The starting design was a 68-residue minibinder set against a bacterial protein of the TIGR04076 family.

Target: MRDPMLTAFAKEMLKMSDEDIEKVPPEQEQDFKNAMANFAKYRLVAEVAQARYCAAGVHVGQKLVLNGVQIDGDASDCPLCVGLIAPLERAWAVFLDRCYKNRDLTAPLGGVRCADPGLDAGGLGSVLFDVRIEEIG

Starting design: QKLYELNDDQIEVAEALMRQFALQARANGGRYTESQLRVLGRLAVNEETGKFSVIVDDAEKKRLERRQ

A model of the two together, with the target as the first chain:
Amino acid sequence: MRDPMLTAFAKEMLKMSDEDIEKVPPEQEQDFKNAMANFAKYRLVAEVAQARYCAAGVHVGQKLVLNGVQIDGDASDCPLCVGLIAPLERAWAVFLDRCYKNRDLTAPLGGVRCADPGLDAGGLGSVLFDVRIEEIG
Amino acid sequence: QKLYELNDDQIEVAEALMRQFALQARANGGRYTESQLRVLGRLAVNEETGKFSVIVDDAEKKRLERRQ
């Protein structure tokens, strides 16, 4: 890792050793630079499109907003149901790859369902999120 | 302590990091973490030239100046 400010981040925030900082390949360092620039401009938004019998009390129109690697608690008005963590992480992994590789961030992401299989399949509720990437305004 | 003066591409990295920390602080009641403040504290500006530098020790300055 050879960018001065990224190295400062690695030392002060991540507590990386000098040995490990030296090991970072140039391509991986470029991916981190790309992600930092894209995380400053774009966010991931999961908006409730459908909700039925949700035990977490989720309603249509509520949002979960992710900035970089974190949920934005101020911009989010939707509870984080445990059954959503794995599906939401899959959508976030696509967003992360697009950020790392400077791919088309405007391409659709589609929908994400919570883990509750719904009434007809031995569960109770069902929640569908529309997932999109937005510019930070 | 030593200063490593940033070129334009390196300033872009520093600016992107500053924006990310500001977004994270906004989501944290307007507060920066200690780690974020330590990273930001590594950034220096020359008031006469307007140029940005990163505060480094002598070994790090030599490492950054070494061709890969």

All structures and outcomes here came from computer prediction, not measurement, and real binding may differ.

The binder's first two helices gathered around a nonpolar patch on the target's N-terminal helix. Binder Leu17 and Phe21 between them covered target Met5, Phe9, Met13 and Met36, while Tyr4, Leu6 and Val54 enclosed target Pro4. From the second helix, Arg38 and Arg42 formed salt bridges with target Glu12, and the third helix ran beside the target's first residues. Each candidate was made from the template, the best design up to that point, and compared with it.

## Candidate 1

With phenylalanine in place of each of Tyr4, Leu23 and Gln36, the modelled interaction became far weaker. Phe4 still met target Pro4, but Phe23 left target Ile136 for the polar Asn67, Gln70 and Asp72, and Phe36 only grazed target Met13. Trading a hydrocarbon neighbour for polar ones may have been costly at position 23.

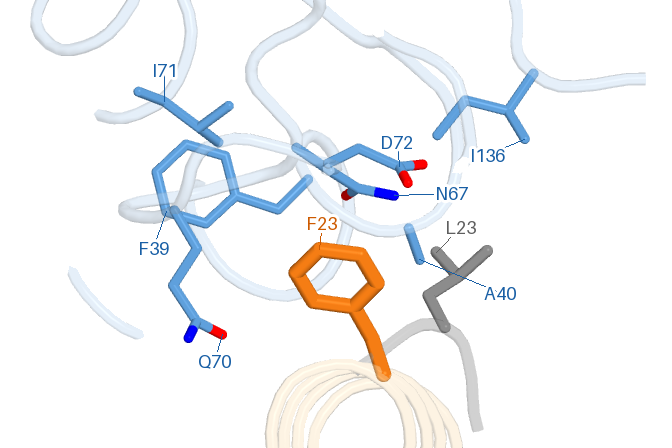
Phenylalanine in place of Leu23, near target Asn67, Gln70, Asp72 and Ile136, with the old side chain gray, the new one orange and target residues blue. The close-ups each come from a single predicted structure, whose polar contacts are dashed; the text counts only contacts that most of the models share.

## Candidate 2

Threonine in place of Leu3, tyrosine in place of Ala14 and phenylalanine in place of Gln20 weakened the modelled interaction. Position 3 stayed clear of the target, Tyr14 remained against target Met5, and Phe20 added target Gly68 to its contact with Phe39. Binder Leu43, however, lost target Met5, perhaps crowded out by the tyrosine, and Arg38 lost its salt bridge.

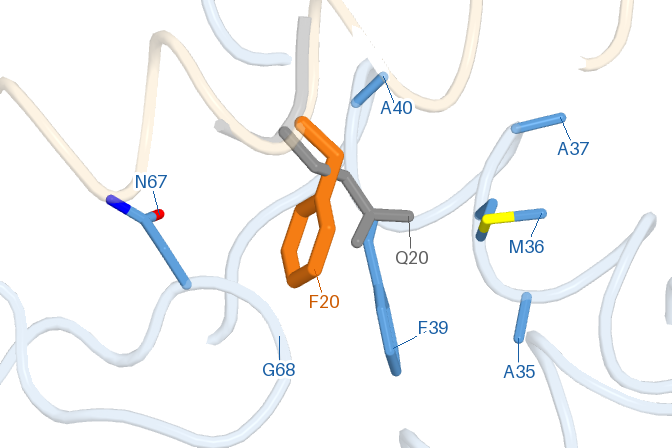
Phenylalanine in place of Gln20, beside target Met36, Phe39 and Gly68.

## Candidate 3

Phenylalanine in place of Tyr4, methionine in place of Arg63 and asparagine in place of Arg67 left the modelled interaction about the same. Phe4 kept target Pro4. Met63 exchanged a salt bridge with target Glu22 for nonpolar contact with Met1, Thr7 and Ile21, and the new asparagine took over the hydrogen bonds to target Met1 and Arg2. Gains and losses seemingly balanced.

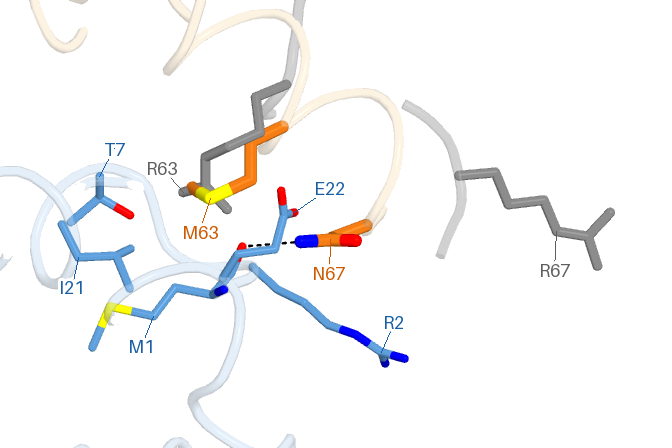
Methionine in place of Arg63 and asparagine in place of Arg67, with target Met1, Arg2, Thr7, Ile21 and Glu22.

## Candidate 4

The modelled interaction was much weaker with alanine in place of both Val13 and Glu60 and glutamine in place of Phe21. No reliable placement of the binder emerged. In the template, Val13 had rested against target Asp3 and Lys33, Phe21 had covered Phe9 and Met13, and Glu60 had paired with Lys11. Removing so much nonpolar surface was a plausible cause.

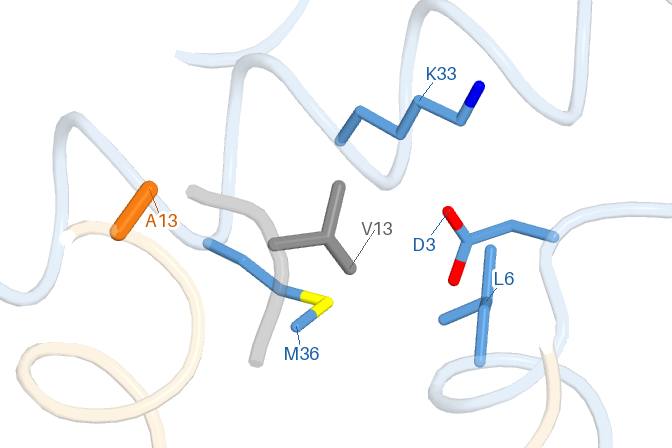
Alanine in place of Val13, laid onto the template's pose near target Asp3, Leu6, Lys33 and Met36.

## Candidate 5

Phenylalanine in place of both Ala27 and Arg42, with alanine in place of Arg67, sharply weakened the modelled interaction. Phe27 lay against target Asp72 and Ala67 against Arg2. Phe42 still reached target Ala8 and Glu12 but could not form a salt bridge, and binder Glu60 and Arg63 lost theirs too. Uncharged rings probably made poor partners for these acidic groups.

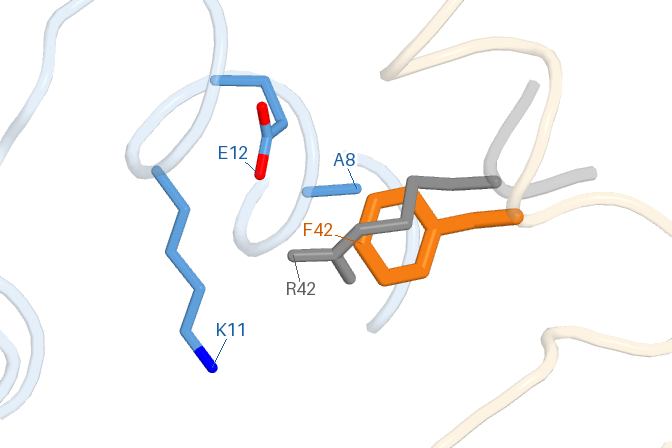
Phenylalanine in place of Arg42, beside target Ala8, Lys11 and Glu12.

## Candidate 6

Methionine in place of Leu17, proline in place of Leu23 and tyrosine in place of Leu64 gave a far weaker modelled interaction. Met17 added target Leu6 to the leucine's contacts, and Tyr64 hydrogen-bonded to target Thr7. Pro23, though, lost target Ile136. Since proline also lacks the backbone NH that a helix needs, it was the likeliest liability.

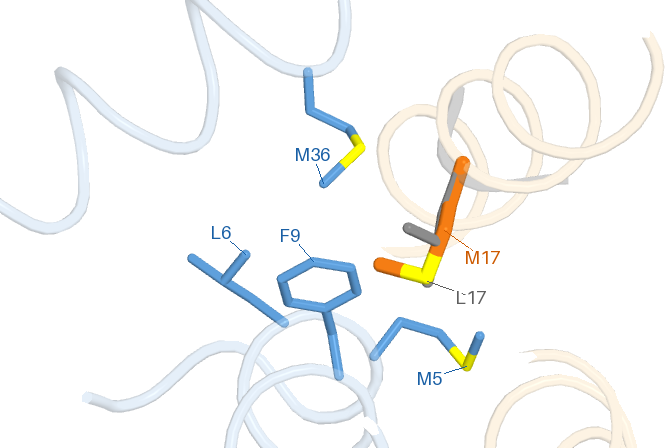
Methionine in place of Leu17, among target Met5, Leu6, Phe9 and Met36.

## Candidate 7

With tyrosine in place of Gln20, isoleucine in place of Leu23 and asparagine in place of Arg67, the modelled interaction grew stronger. The glutamine had met only target Phe39, whereas Tyr20 also spanned Met36 and Gly68. Ile23 kept target Ile136 and added Ala40 and Asn67, while the binder's own Asn67 settled against target Arg2. A closer fit along the first helix probably helped, though no substitution was tested alone. This candidate became the template.

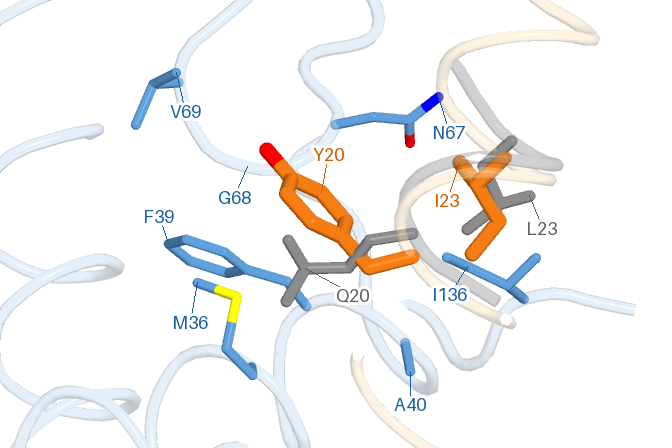
Tyrosine in place of Gln20 and isoleucine in place of Leu23, with target Met36, Phe39, Ala40, Asn67, Gly68 and Ile136.

## Candidate 8

Isoleucine in place of both Val13 and Ala16, with lysine in place of Leu40, made the modelled interaction much weaker. The prediction settled on no dependable arrangement. Val13 had touched target Asp3, Leu6 and Lys33, Ala16 had sat against Met36 and Ala37, and Leu40 had brushed Met5. Crowding at position 16 or a charge near the nonpolar patch might have been responsible.

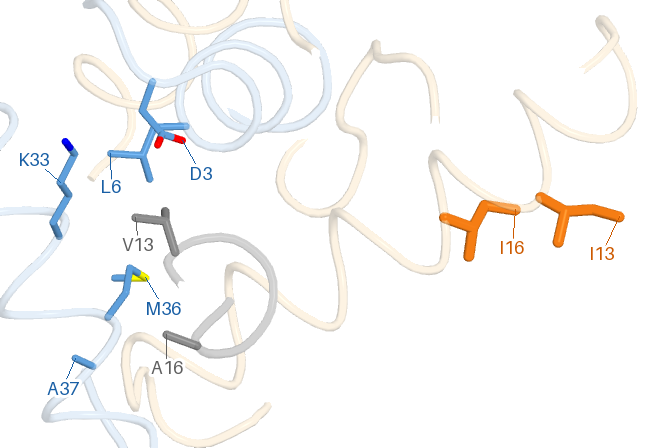
Isoleucine in place of Val13 and Ala16, laid onto the template's pose near target Leu6, Lys33, Met36 and Ala37.

## Candidate 9

The modelled interaction weakened with phenylalanine in place of Ser35 and isoleucine in place of both Val39 and Leu64. Phe35 spread from target Met13 to Glu12 and Lys15, and Ile39 from Phe9 to Ala8, Glu12 and Met13, while Ile64 lost target Arg2. Binder Ala14, Gln36 and Arg42 all gave up contacts, suggesting that the added bulk displaced its neighbours.

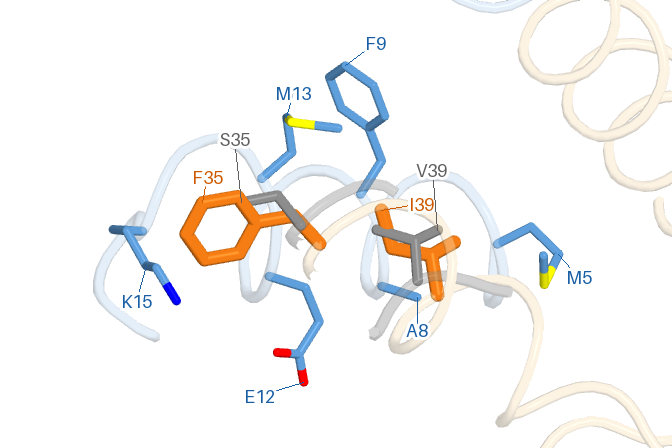
Isoleucine in place of Val39 and phenylalanine in place of Ser35, along target Ala8, Phe9, Glu12, Met13 and Lys15.

## Candidate 10

Isoleucine in place of Val13, methionine in place of Leu17 and threonine in place of Asp57 strengthened the modelled interaction. Ile13 kept the valine's partners, and flexible Met17 reached target Leu6 as well as Met5, Phe9 and Met36, perhaps filling the patch better. Thr57 left the interface, and target Lys11 lost its salt bridges. Ile13 and Met17 had each appeared in a much weaker candidate, so their companions there had probably done the harm. All three substitutions entered the template.

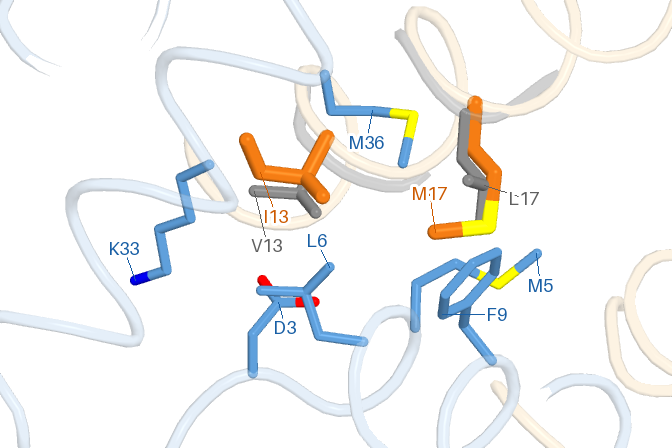
Methionine in place of Leu17 and isoleucine in place of Val13, with target Met5, Leu6, Phe9, Lys33 and Met36.

## Candidate 11

Isoleucine in place of Phe21, lysine in place of Arg42 and arginine in place of Asn67 produced a weaker modelled interaction. Lys42 preserved the salt bridge with target Glu12, but Arg67 lost the hydrogen bond to target Met1. Ile21 no longer reached target Phe9 or Met13, which suggested that the ring's reach mattered as well as its nonpolar character.

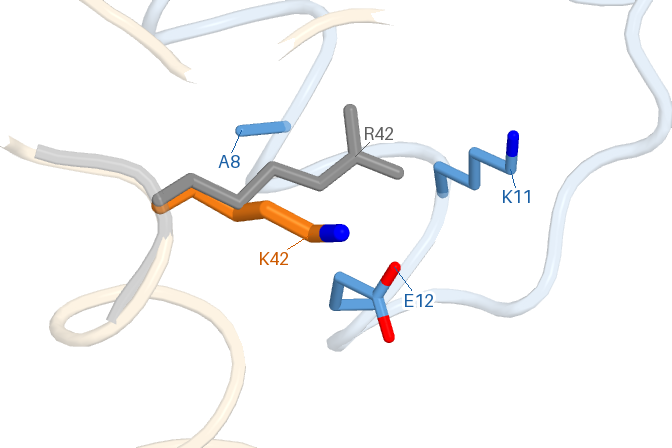
Lysine in place of Arg42, beside target Ala8, Lys11 and Glu12.

## Candidate 12

With methionine in place of both Gln10 and Arg63 and lysine in place of Arg19, the modelled interaction hardly changed. Met10 stayed on target Pro4, and Lys19 made firmer contact with Ala40. Met63 gave up a salt bridge with target Asp18 but added Met1 and Thr7, again an apparently even trade.

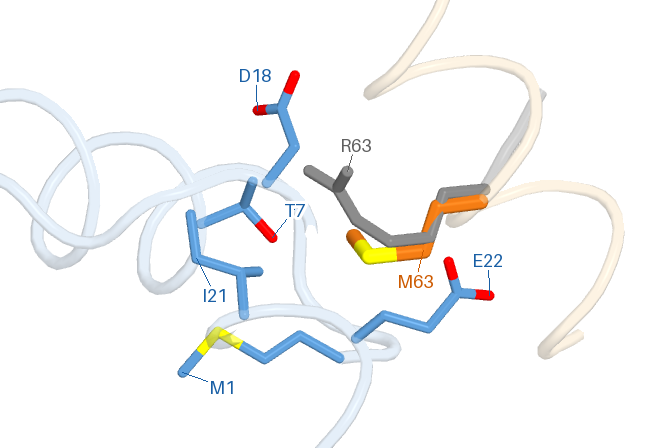
Methionine in place of Arg63, among target Met1, Thr7, Asp18, Ile21 and Glu22.

## Candidate 13

Methionine in place of both Gln10 and Arg63, with alanine in place of Lys62, made no appreciable difference to the modelled interaction. Position 62 had no lasting contact before or after. Met10 kept target Pro4, and Met63 lay against target Met1, Ile21 and Glu22, so a long side chain seemed to serve there with or without a charge.

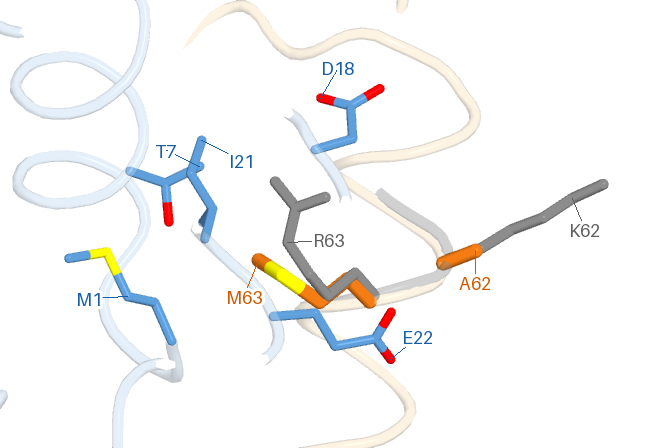
Methionine in place of Arg63 and alanine in place of Lys62, with target Met1, Asp18, Ile21 and Glu22.

## Candidate 14

The modelled interaction became far weaker with lysine in place of Ala16, alanine in place of Ile23 and phenylalanine in place of Leu43. Lys16 shifted from target Met36 to Ala37, while Phe43 stayed on Met5. Ala23 fell short of target Asn67 and Ile136, and binder Tyr20 and Gln24 lost target Gly68 and Gln70. This end of the helix appeared to have loosened.

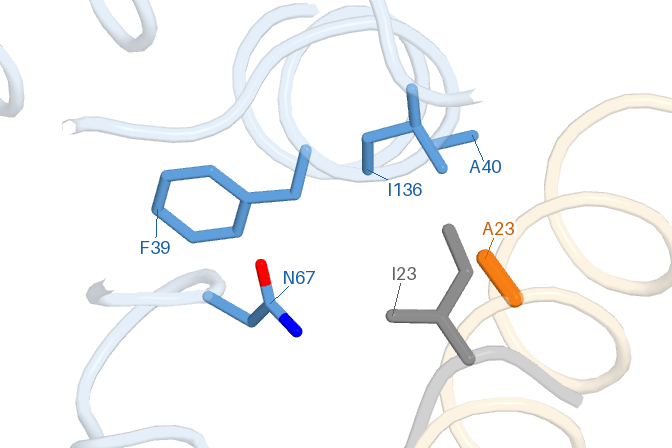
Alanine in place of Ile23, near target Phe39, Ala40, Asn67 and Ile136.

## Candidate 15

Tryptophan in place of Ile23 and tyrosine in place of both Arg38 and Arg42 greatly weakened the modelled interaction. Trp23 retained target Ile136 but lost Ala40 and Asn67, and was probably too large for the site. Both tyrosines touched target Glu12, and Tyr42 hydrogen-bonded to it, but neither could balance its charge.

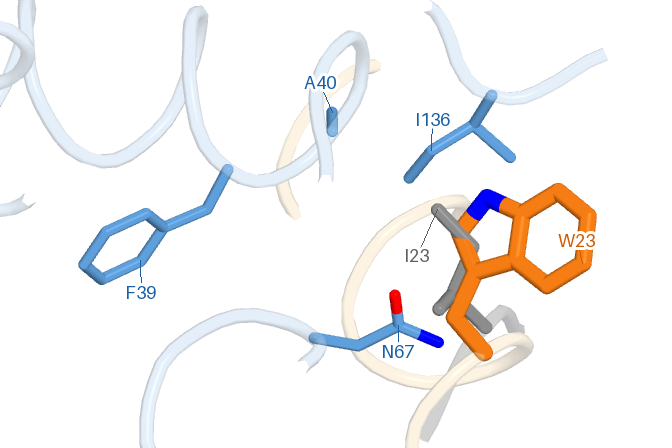
Tryptophan in place of Ile23, near target Phe39, Ala40, Asn67 and Ile136.

## Candidate 16

Lysine in place of Ala16, leucine in place of Ser35 and glutamate in place of Ala59 left the modelled interaction weaker. Leu35 kept target Met13. Lys16 again lost target Met36 and now approached Lys41, while Glu59 lay against target Asp18. Both pairings brought like charges together, a likely source of repulsion.

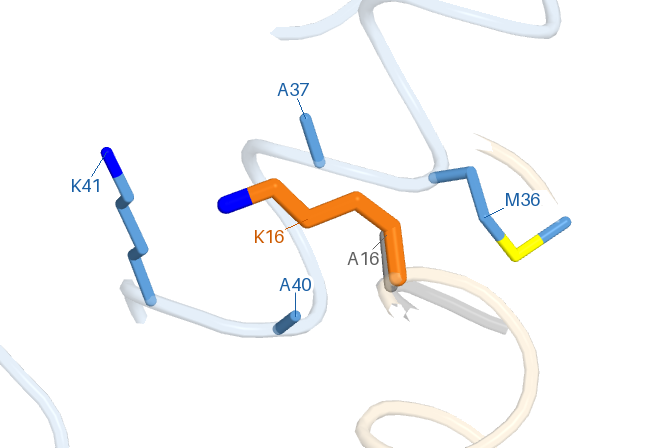
Lysine in place of Ala16, near target Met36, Ala37, Ala40 and Lys41.

## The final design

Candidate 10 was the best overall, with a confidently predicted interface and a stronger modelled interaction than the starting design. It carried Ile13, Met17, Tyr20, Ile23, Thr57 and Asn67.

Final design: QKLYELNDDQIEIAEAMMRYFAIQARANGGRYTESQLRVLGRLAVNEETGKFSVIVTDAEKKRLERNQ

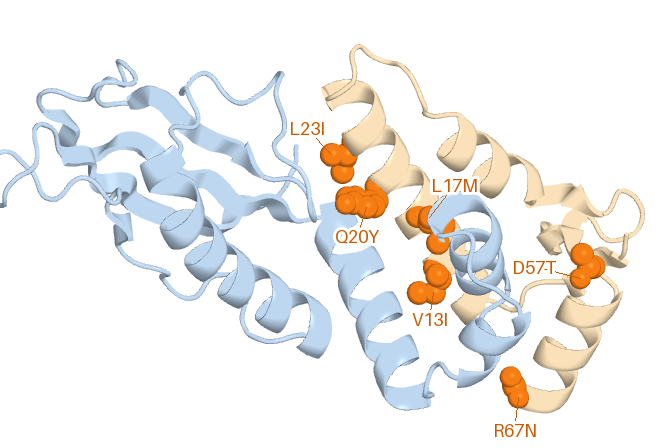
The final complex, with the target pale blue, the binder pale orange and the side chains that differed from the start as orange spheres.

The predictions favored a first helix that covered target Met5, Leu6, Phe9, Met13 and Met36 with nonpolar side chains: isoleucine at binder position 13, methionine at 17 and phenylalanine at 21. Tyrosine suited position 20, lying against target Phe39 and hydrogen-bonding to the backbone of Val69. Position 23 did best with a medium-sized branched side chain against target Ala40 and Ile136. A positive charge at 42, facing target Glu12, was also favored, as was keeping the binder residues around target Pro4. Position 63 accepted arginine or methionine, and salt bridges to target Lys11 appeared dispensable.

Because substitutions always came in groups, these preferences remained inferences. The predictions argued against rings, proline or alanine at binder position 23, enlarging Ala16 or Ser35, giving up the ring at 21, putting aromatics at 42, and placing like charges beside target Asp18 or Lys41.